The binder covers a mostly helical surface of the regulatory protein RecX from Pseudovibrio, where aromatic and aliphatic side chains lie among polar and charged ones. It is a 77-residue minibinder with two helices and an acidic tail.

Target sequence: MTPERRRKYLKNAAAYYLSRHAASEEHLRRILGRKAIRRAQEHEQDPEDWHDDVGAIVNWFVEQGFVNDAEYARSKANMGLVRGKSARRLEQELKAKGVDSSTAREAMANSDHEDDIACIRFARRRRLGPFGRGDTEDETREVARFARAGFGFDTIRRVRALTREEAEDALLDGVMP

Starting binder: MSEEEKKEKIEIALLKIIMEIKKLVGKIIEILAKKGKGSPGVLFVLKEEVNRIFRRALYVVIFISNNADDDDDDDDR

Modelled complex:
Amino acid sequence: MTPERRRKYLKNAAAYYLSRHAASEEHLRRILGRKAIRRAQEHEQDPEDWHDDVGAIVNWFVEQGFVNDAEYARSKANMGLVRGKSARRLEQELKAKGVDSSTAREAMANSDHEDDIACIRFARRRRLGPFGRGDTEDETREVARFARAGFGFDTIRRVRALTREEAEDALLDGVMP
Amino acid sequence: MSEEEKKEKIEIALLKIIMEIKKLVGKIIEILAKKGKGSPGVLFVLKEEVNRIFRRALYVVIFISNNADDDDDDDDR
């Protein structure tokens, strides 16, 4: 496979992947890297030549603005609020997708995500705290469910202290009482 | 100018137009948010759909520009 056809393949593969998925720079690099290794083996070529082309293609997408880790992280943070994910869980997910900690924290700060509000959404979906079924559940077990989702003790305490009406109002207003 | 240079120039021009359209739509969504039009959740979903459509448009432009030997056959596995 000629160098021109390698770069053409990698550019098309990157664009195709992005047409179906948002990606961080590092995540895109991993996807293309795996494709490059497979294609180099199929064409009996040196993987290092393909590796250099992966880097060049990824850099081109970043330079053009088609891949942007800050934008990716902000989108994930806003989706996480809708899905009731804690900030801790979102930072872990962003790190797993190759977004560095400083970019992830800045994106969280520049998003609509707030841990108390996310926790209320989590509680609503799981029927915990203010949204409990009215039967007595083991308080320790309930707190553990919140903690496993990544919410801190102070957030759990504040959310569990809300009445159902207060929790519903907080979701409508986007702020704690 | 070579044929390859012409193709690259056209590709870049089309991609720039698509980027300008994305920016315009983003500004419109921002204006709607400032005027209190639409719920935050609805505006978020709209923005995500615009981003998705934008990424698909990028793929179409790149695919056409390359007249690509987009050999996805080996990726069916």

All structures and binding outcomes here are computed, and none has been measured. Each trial mutates the reference, meaning the best design so far, and is compared with it.

## Trial 1: position 44

With F44->L, in helix 2, predicted affinity increases. The phenylalanine lies against target N78 and M79, whereas leucine keeps N78 and reaches target L81, V82 and D112. The pose shifts, and binder V45 settles against target V82, and binder E48 against target S75 and M79. The smaller side chain may let this end of the helix seat better. The variant becomes the reference.

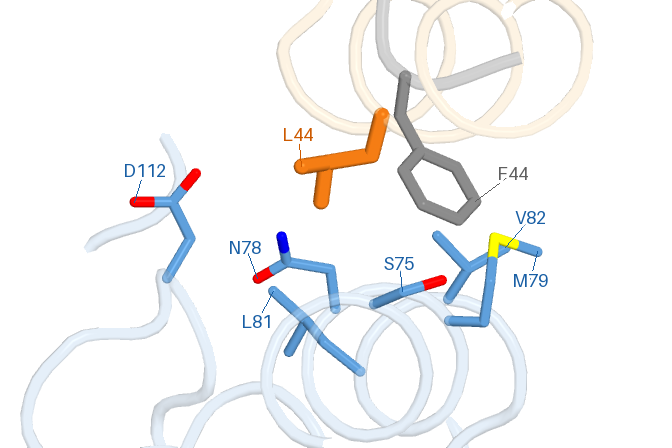
F44->L, with the old side chain in gray, the new one in orange, and target S75, N78, M79, L81, V82 and D112 in blue. Dashes in these pictures mark polar contacts in a single prediction; the text counts only contacts that most of the models share.

## Trial 2: position 58

L58->M, also in helix 2, makes the modelled interaction stronger. Leucine touches target F66, while methionine also meets target A15, L18 and F61. Its longer, flexible chain probably fills this hydrophobic patch more fully. The mutation is carried forward.

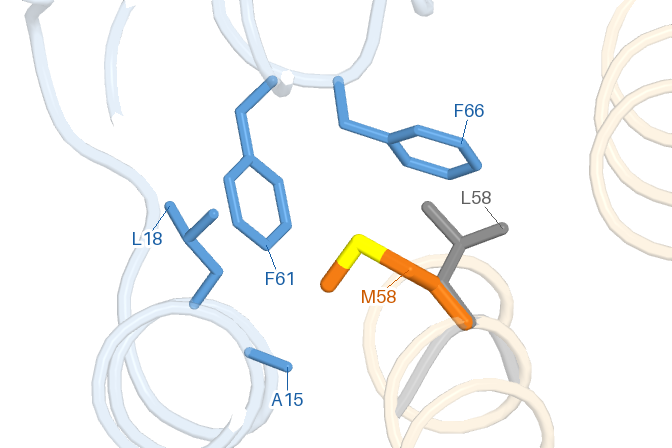
L58->M beside target A15, L18, F61 and F66.

## Trial 3: position 41

G41->A leaves predicted affinity about the same. Both residues only graze target V82 and R121 from helix 2, so the added methyl seems to find little to cover. A salt bridge appears elsewhere, between binder D70 and target K8, but the reference stands.

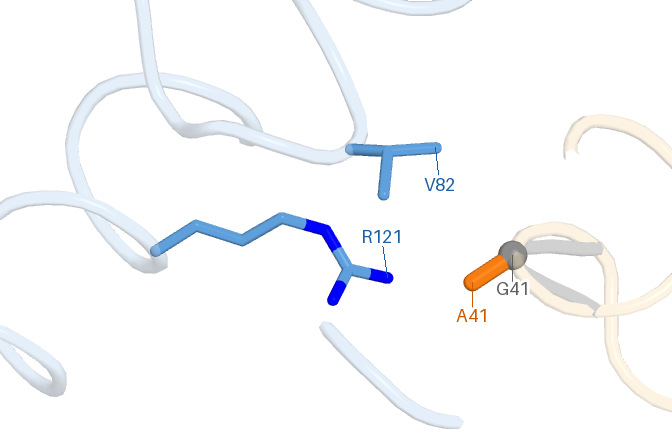
G41->A near target V82 and R121.

## Trial 4: positions 74 and 75

The D74->N/D75->R variant is about as likely to bind, by the model. In the tail, D74 has a backbone hydrogen bond with target K35 and a salt bridge to target R38. N74 keeps neither, and position 75 has no lasting partner before or after. Binder N66 gains a hydrogen bond to the backbone of target K8. These tail contacts appear dispensable, and neither mutation is kept.

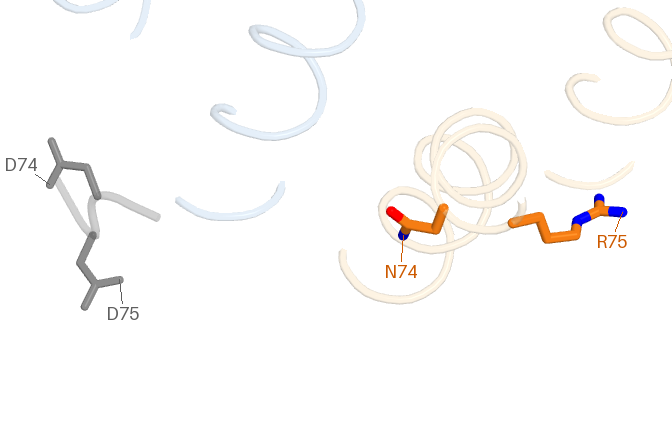
D74->N/D75->R, with the old binder laid onto the new pose and no target residue close enough to draw.

## Trial 5: position 70

After D70->Q, the modelled interaction is essentially unchanged. The aspartate rests on target Y9, while glutamine finds no stable contact, again suggesting that the tail contributes little. The reference retains D70.

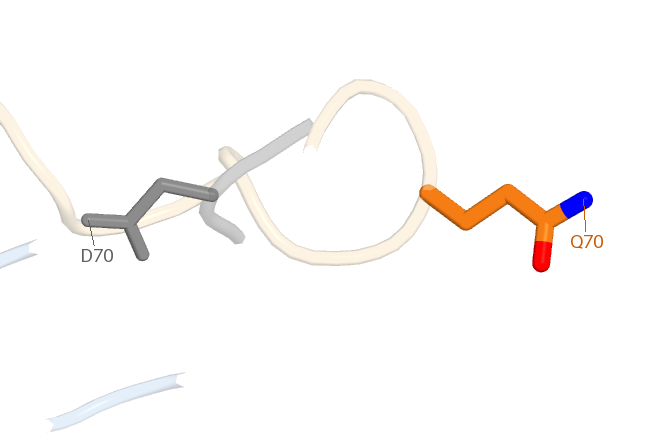
D70->Q, with the old binder superimposed on the new pose and no target residue within drawing range.

## Trial 6: position 55

R55->E makes the design far less likely to bind, by the model. From helix 2, arginine donates a hydrogen bond to the backbone of target L18 and lies against target L18 and A22. The variant cannot be placed reliably, so its contacts are unknown. Glutamate is shorter, oppositely charged and unable to donate that bond, any of which could matter. R55 stays.

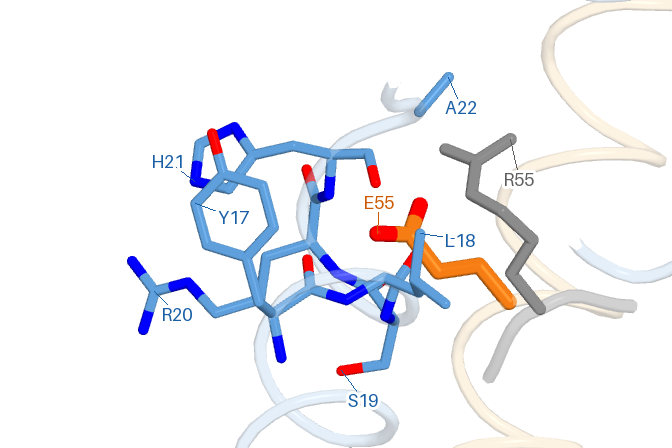
R55->E, laid onto the earlier design's pose, with target Y17, L18, S19, R20, H21 and A22.

## Trial 7: positions 15 and 76

Predicted affinity decreases sharply with L15->F/D76->N. In helix 1, F15 touches target W60 and F66 as leucine does, while the tail mutation removes faint contact with target R34 and K35. Binder M19 loses target F66, and binder M58 loses target A15. New contacts, including binder P40 on target G174 and a salt bridge from binder K47 to target D112, do not compensate. The bulkier ring may disturb neighbouring packing, although the mutations are not tested separately. Both are dropped.

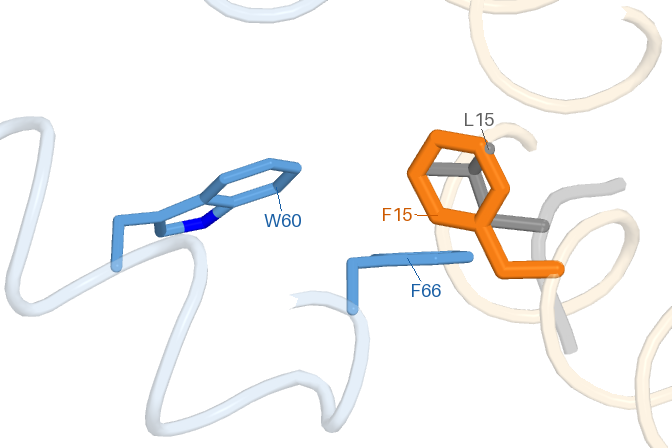
L15->F against target W60 and F66.

## Trial 8: positions 19 and 54

With M19->Q/F54->A, the design is more likely to bind, by the model. In helix 1, Q19 preserves methionine's contact with target F66, adds target G65, and hydrogen-bonds to the backbone of target Q64 and G65. Position 54, in helix 2, only brushes F66 either way. Binder E11 also gains contact with target W60, and binder I18 with target F66. An amide suits exposed backbone, but the benefit cannot be assigned to either mutation alone. Both enter the reference.

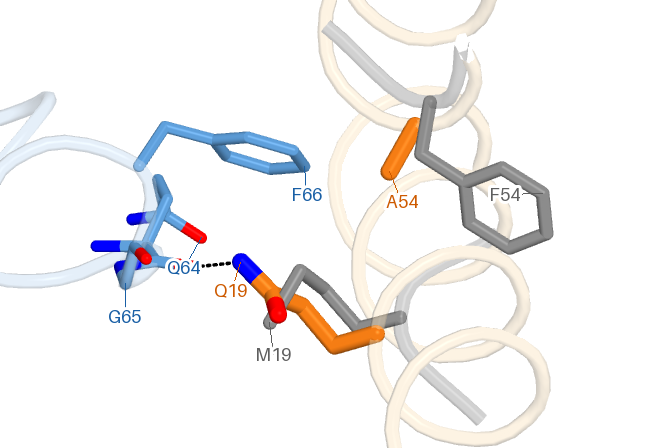
M19->Q/F54->A with target Q64, G65 and F66.

## Trial 9: position 62

The modelled interaction gets much weaker with I62->R. Isoleucine, in helix 2, nestles among target K11, A15, W60 and F61, whereas the arginine variant has no dependable pose. A long, positive side chain probably fits poorly in a largely nonpolar site beside a lysine. The reference keeps I62.

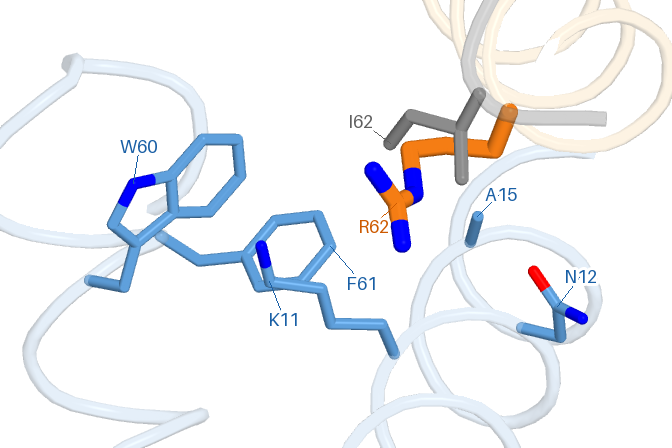
I62->R with target K11, N12, A15, W60 and F61.

## Trial 10: position 48

E48->Y has little effect on predicted affinity. This helix 2 position stays against target M79 but loses its hydrogen bond to target S75. Either that bond is worth little or the ring's packing offsets its loss. The mutation is not adopted.

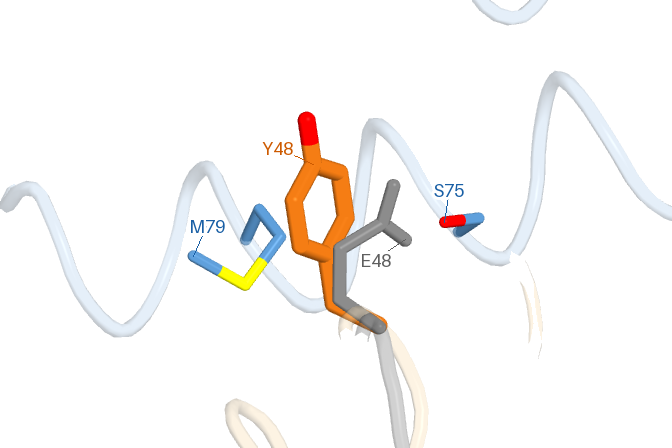
E48->Y beside target S75 and M79.

## Trial 11: position 33

With A33->K, modelled binding holds steady. Alanine, in helix 1, has no persistent target contact, while lysine reaches target D112 to form a salt bridge. Such pairs often yield little when water competes for both charges, which may apply here. A33 remains.

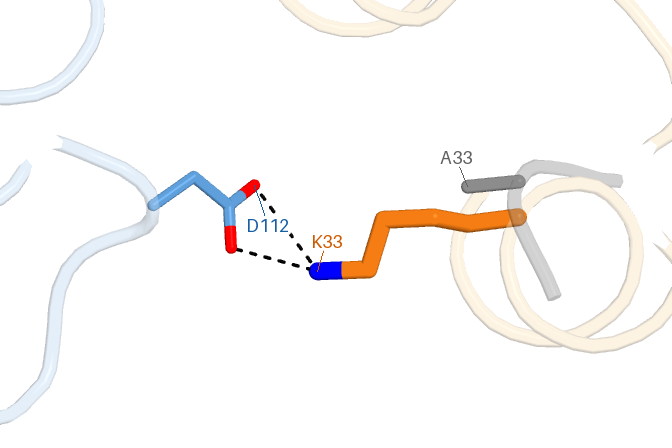
A33->K and target D112.

## Trial 12: position 56

R56->K leaves the design about as likely to bind, by the model. Both side chains are positive and merely skim target S19 from helix 2, so the interface hardly changes. The reference is retained.

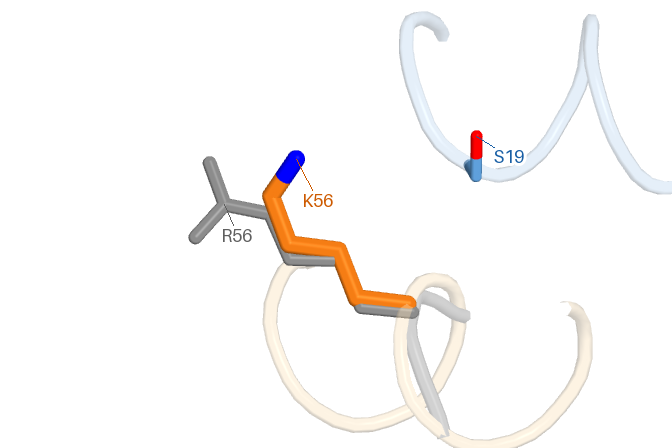
R56->K near target S19.

## Trial 13: positions 58 and 59

M58->L/Y59->N, both in helix 2, weakens the modelled interaction. L58 holds target L18, F61 and F66 but loses A15. N59 still touches target A15 and S19, but replaces tyrosine's packing against target Y16 with a hydrogen bond to its backbone. Binder I62 loses target F61, while binder R55 gains target H21. Reversing trial 2 plausibly explains some of the decline, leaving the share of Y59->N uncertain. Neither is kept.

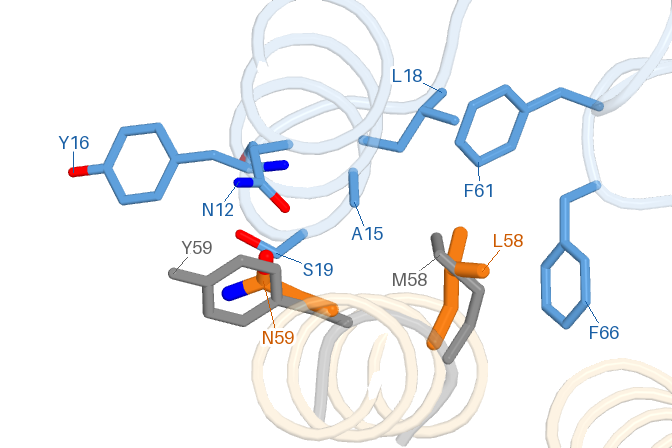
M58->L/Y59->N among target A15, Y16, L18, S19, F61 and F66.

## Trial 14: position 22

Predicted affinity decreases with K22->A. The helix 1 lysine forms a salt bridge with target E71, whereas alanine makes no lasting contact, and binder I18 also loses target F66. This charge pair may help hold the helix against the aromatic patch. K22 stays.

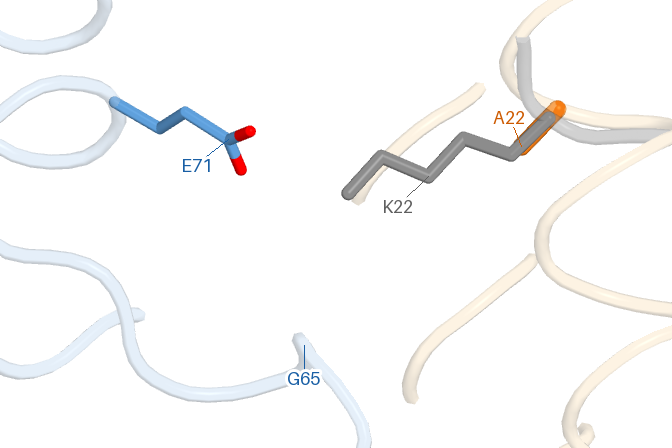
K22->A with target G65 and E71.

## Trial 15: positions 33 and 41

Together, A33->K/G41->A leave the modelled interaction much as it is. K33 again pairs with target D112, and position 41 still only grazes target V82 and R121. Mutations that are neutral separately are neutral in combination here, and the reference stands.

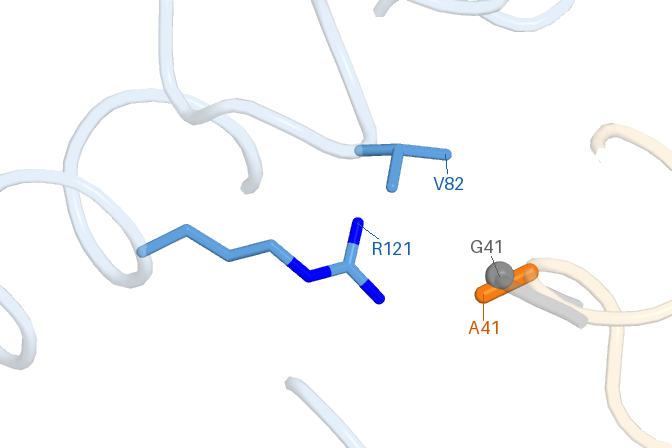
G41->A beside target V82 and R121.

## Trial 16: position 51

N51->H brings no clear change in predicted affinity. Asparagine, in helix 2, lightly touches target E71 and S75, while histidine rests more fully on E71. Closer contact with this polar side chain apparently adds little, and N51 is retained.

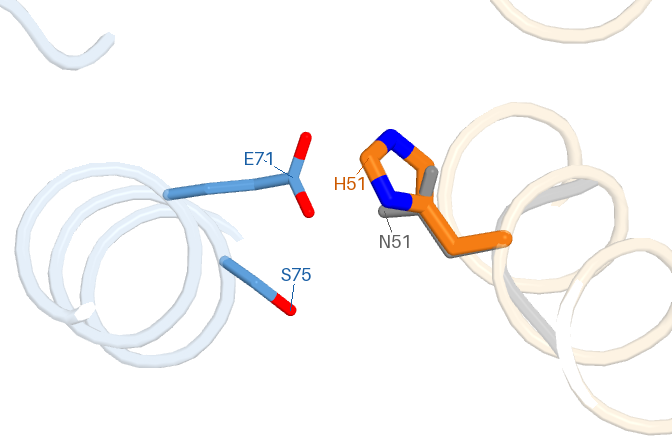
N51->H near target E71 and S75.

## Trial 17: position 45

With V45->I, the design is neither more nor less likely to bind, by the model. Both branched side chains meet target V82 from helix 2, and the extra carbon finds no new partner. The reference keeps valine.

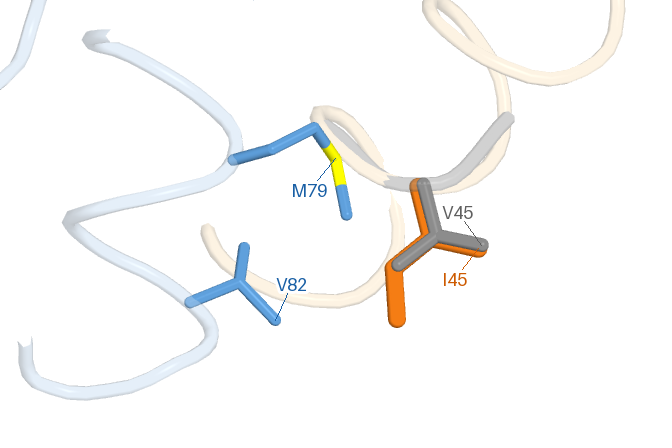
V45->I with target M79 and V82.

## The final design

The best design is the reference from trial 8, carrying M19->Q/F44->L/F54->A/L58->M. By the model, it is far more likely to bind than the starting binder, and its interface is predicted with confidence.

Final binder: MSEEEKKEKIEIALLKIIQEIKKLVGKIIEILAKKGKGSPGVLLVLKEEVNRIARRAMYVVIFISNNADDDDDDDDR

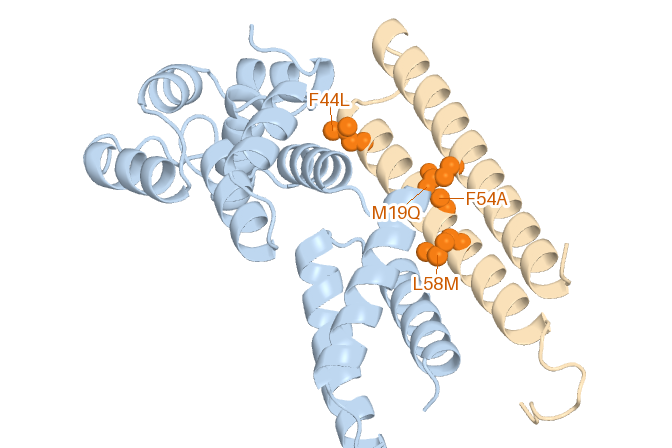
The final complex, with the target in pale blue, the binder in pale orange, and side chains that differ from the start as orange spheres.

## What this target wants

The predictions favor well-fitted nonpolar side chains over target A15, L18, W60, F61 and F66. Binder L15, I18, M58 and I62 supply them, with methionine preferred to leucine at 58, and Y59 packs alongside. Near target L81 and V82, leucine is preferred to phenylalanine at binder 44, while valine or isoleucine serves at 45.

Around this core, they favor binder R55 bonding to the backbone of target L18, and binder K22 pairing with target E71. Binder Q19, which bonds to the backbone of target Q64 and G65, is supported only as a pair with A54.

The model argues against glutamate at binder 55, arginine at 62 and alanine at 22. Phenylalanine at 15 and asparagine at 59 are suspect, though each is tested only with another mutation. Changes confined to the tail, or to binder 33, 41, 48, 51 and 56, leave predicted affinity about level, even when they add a contact.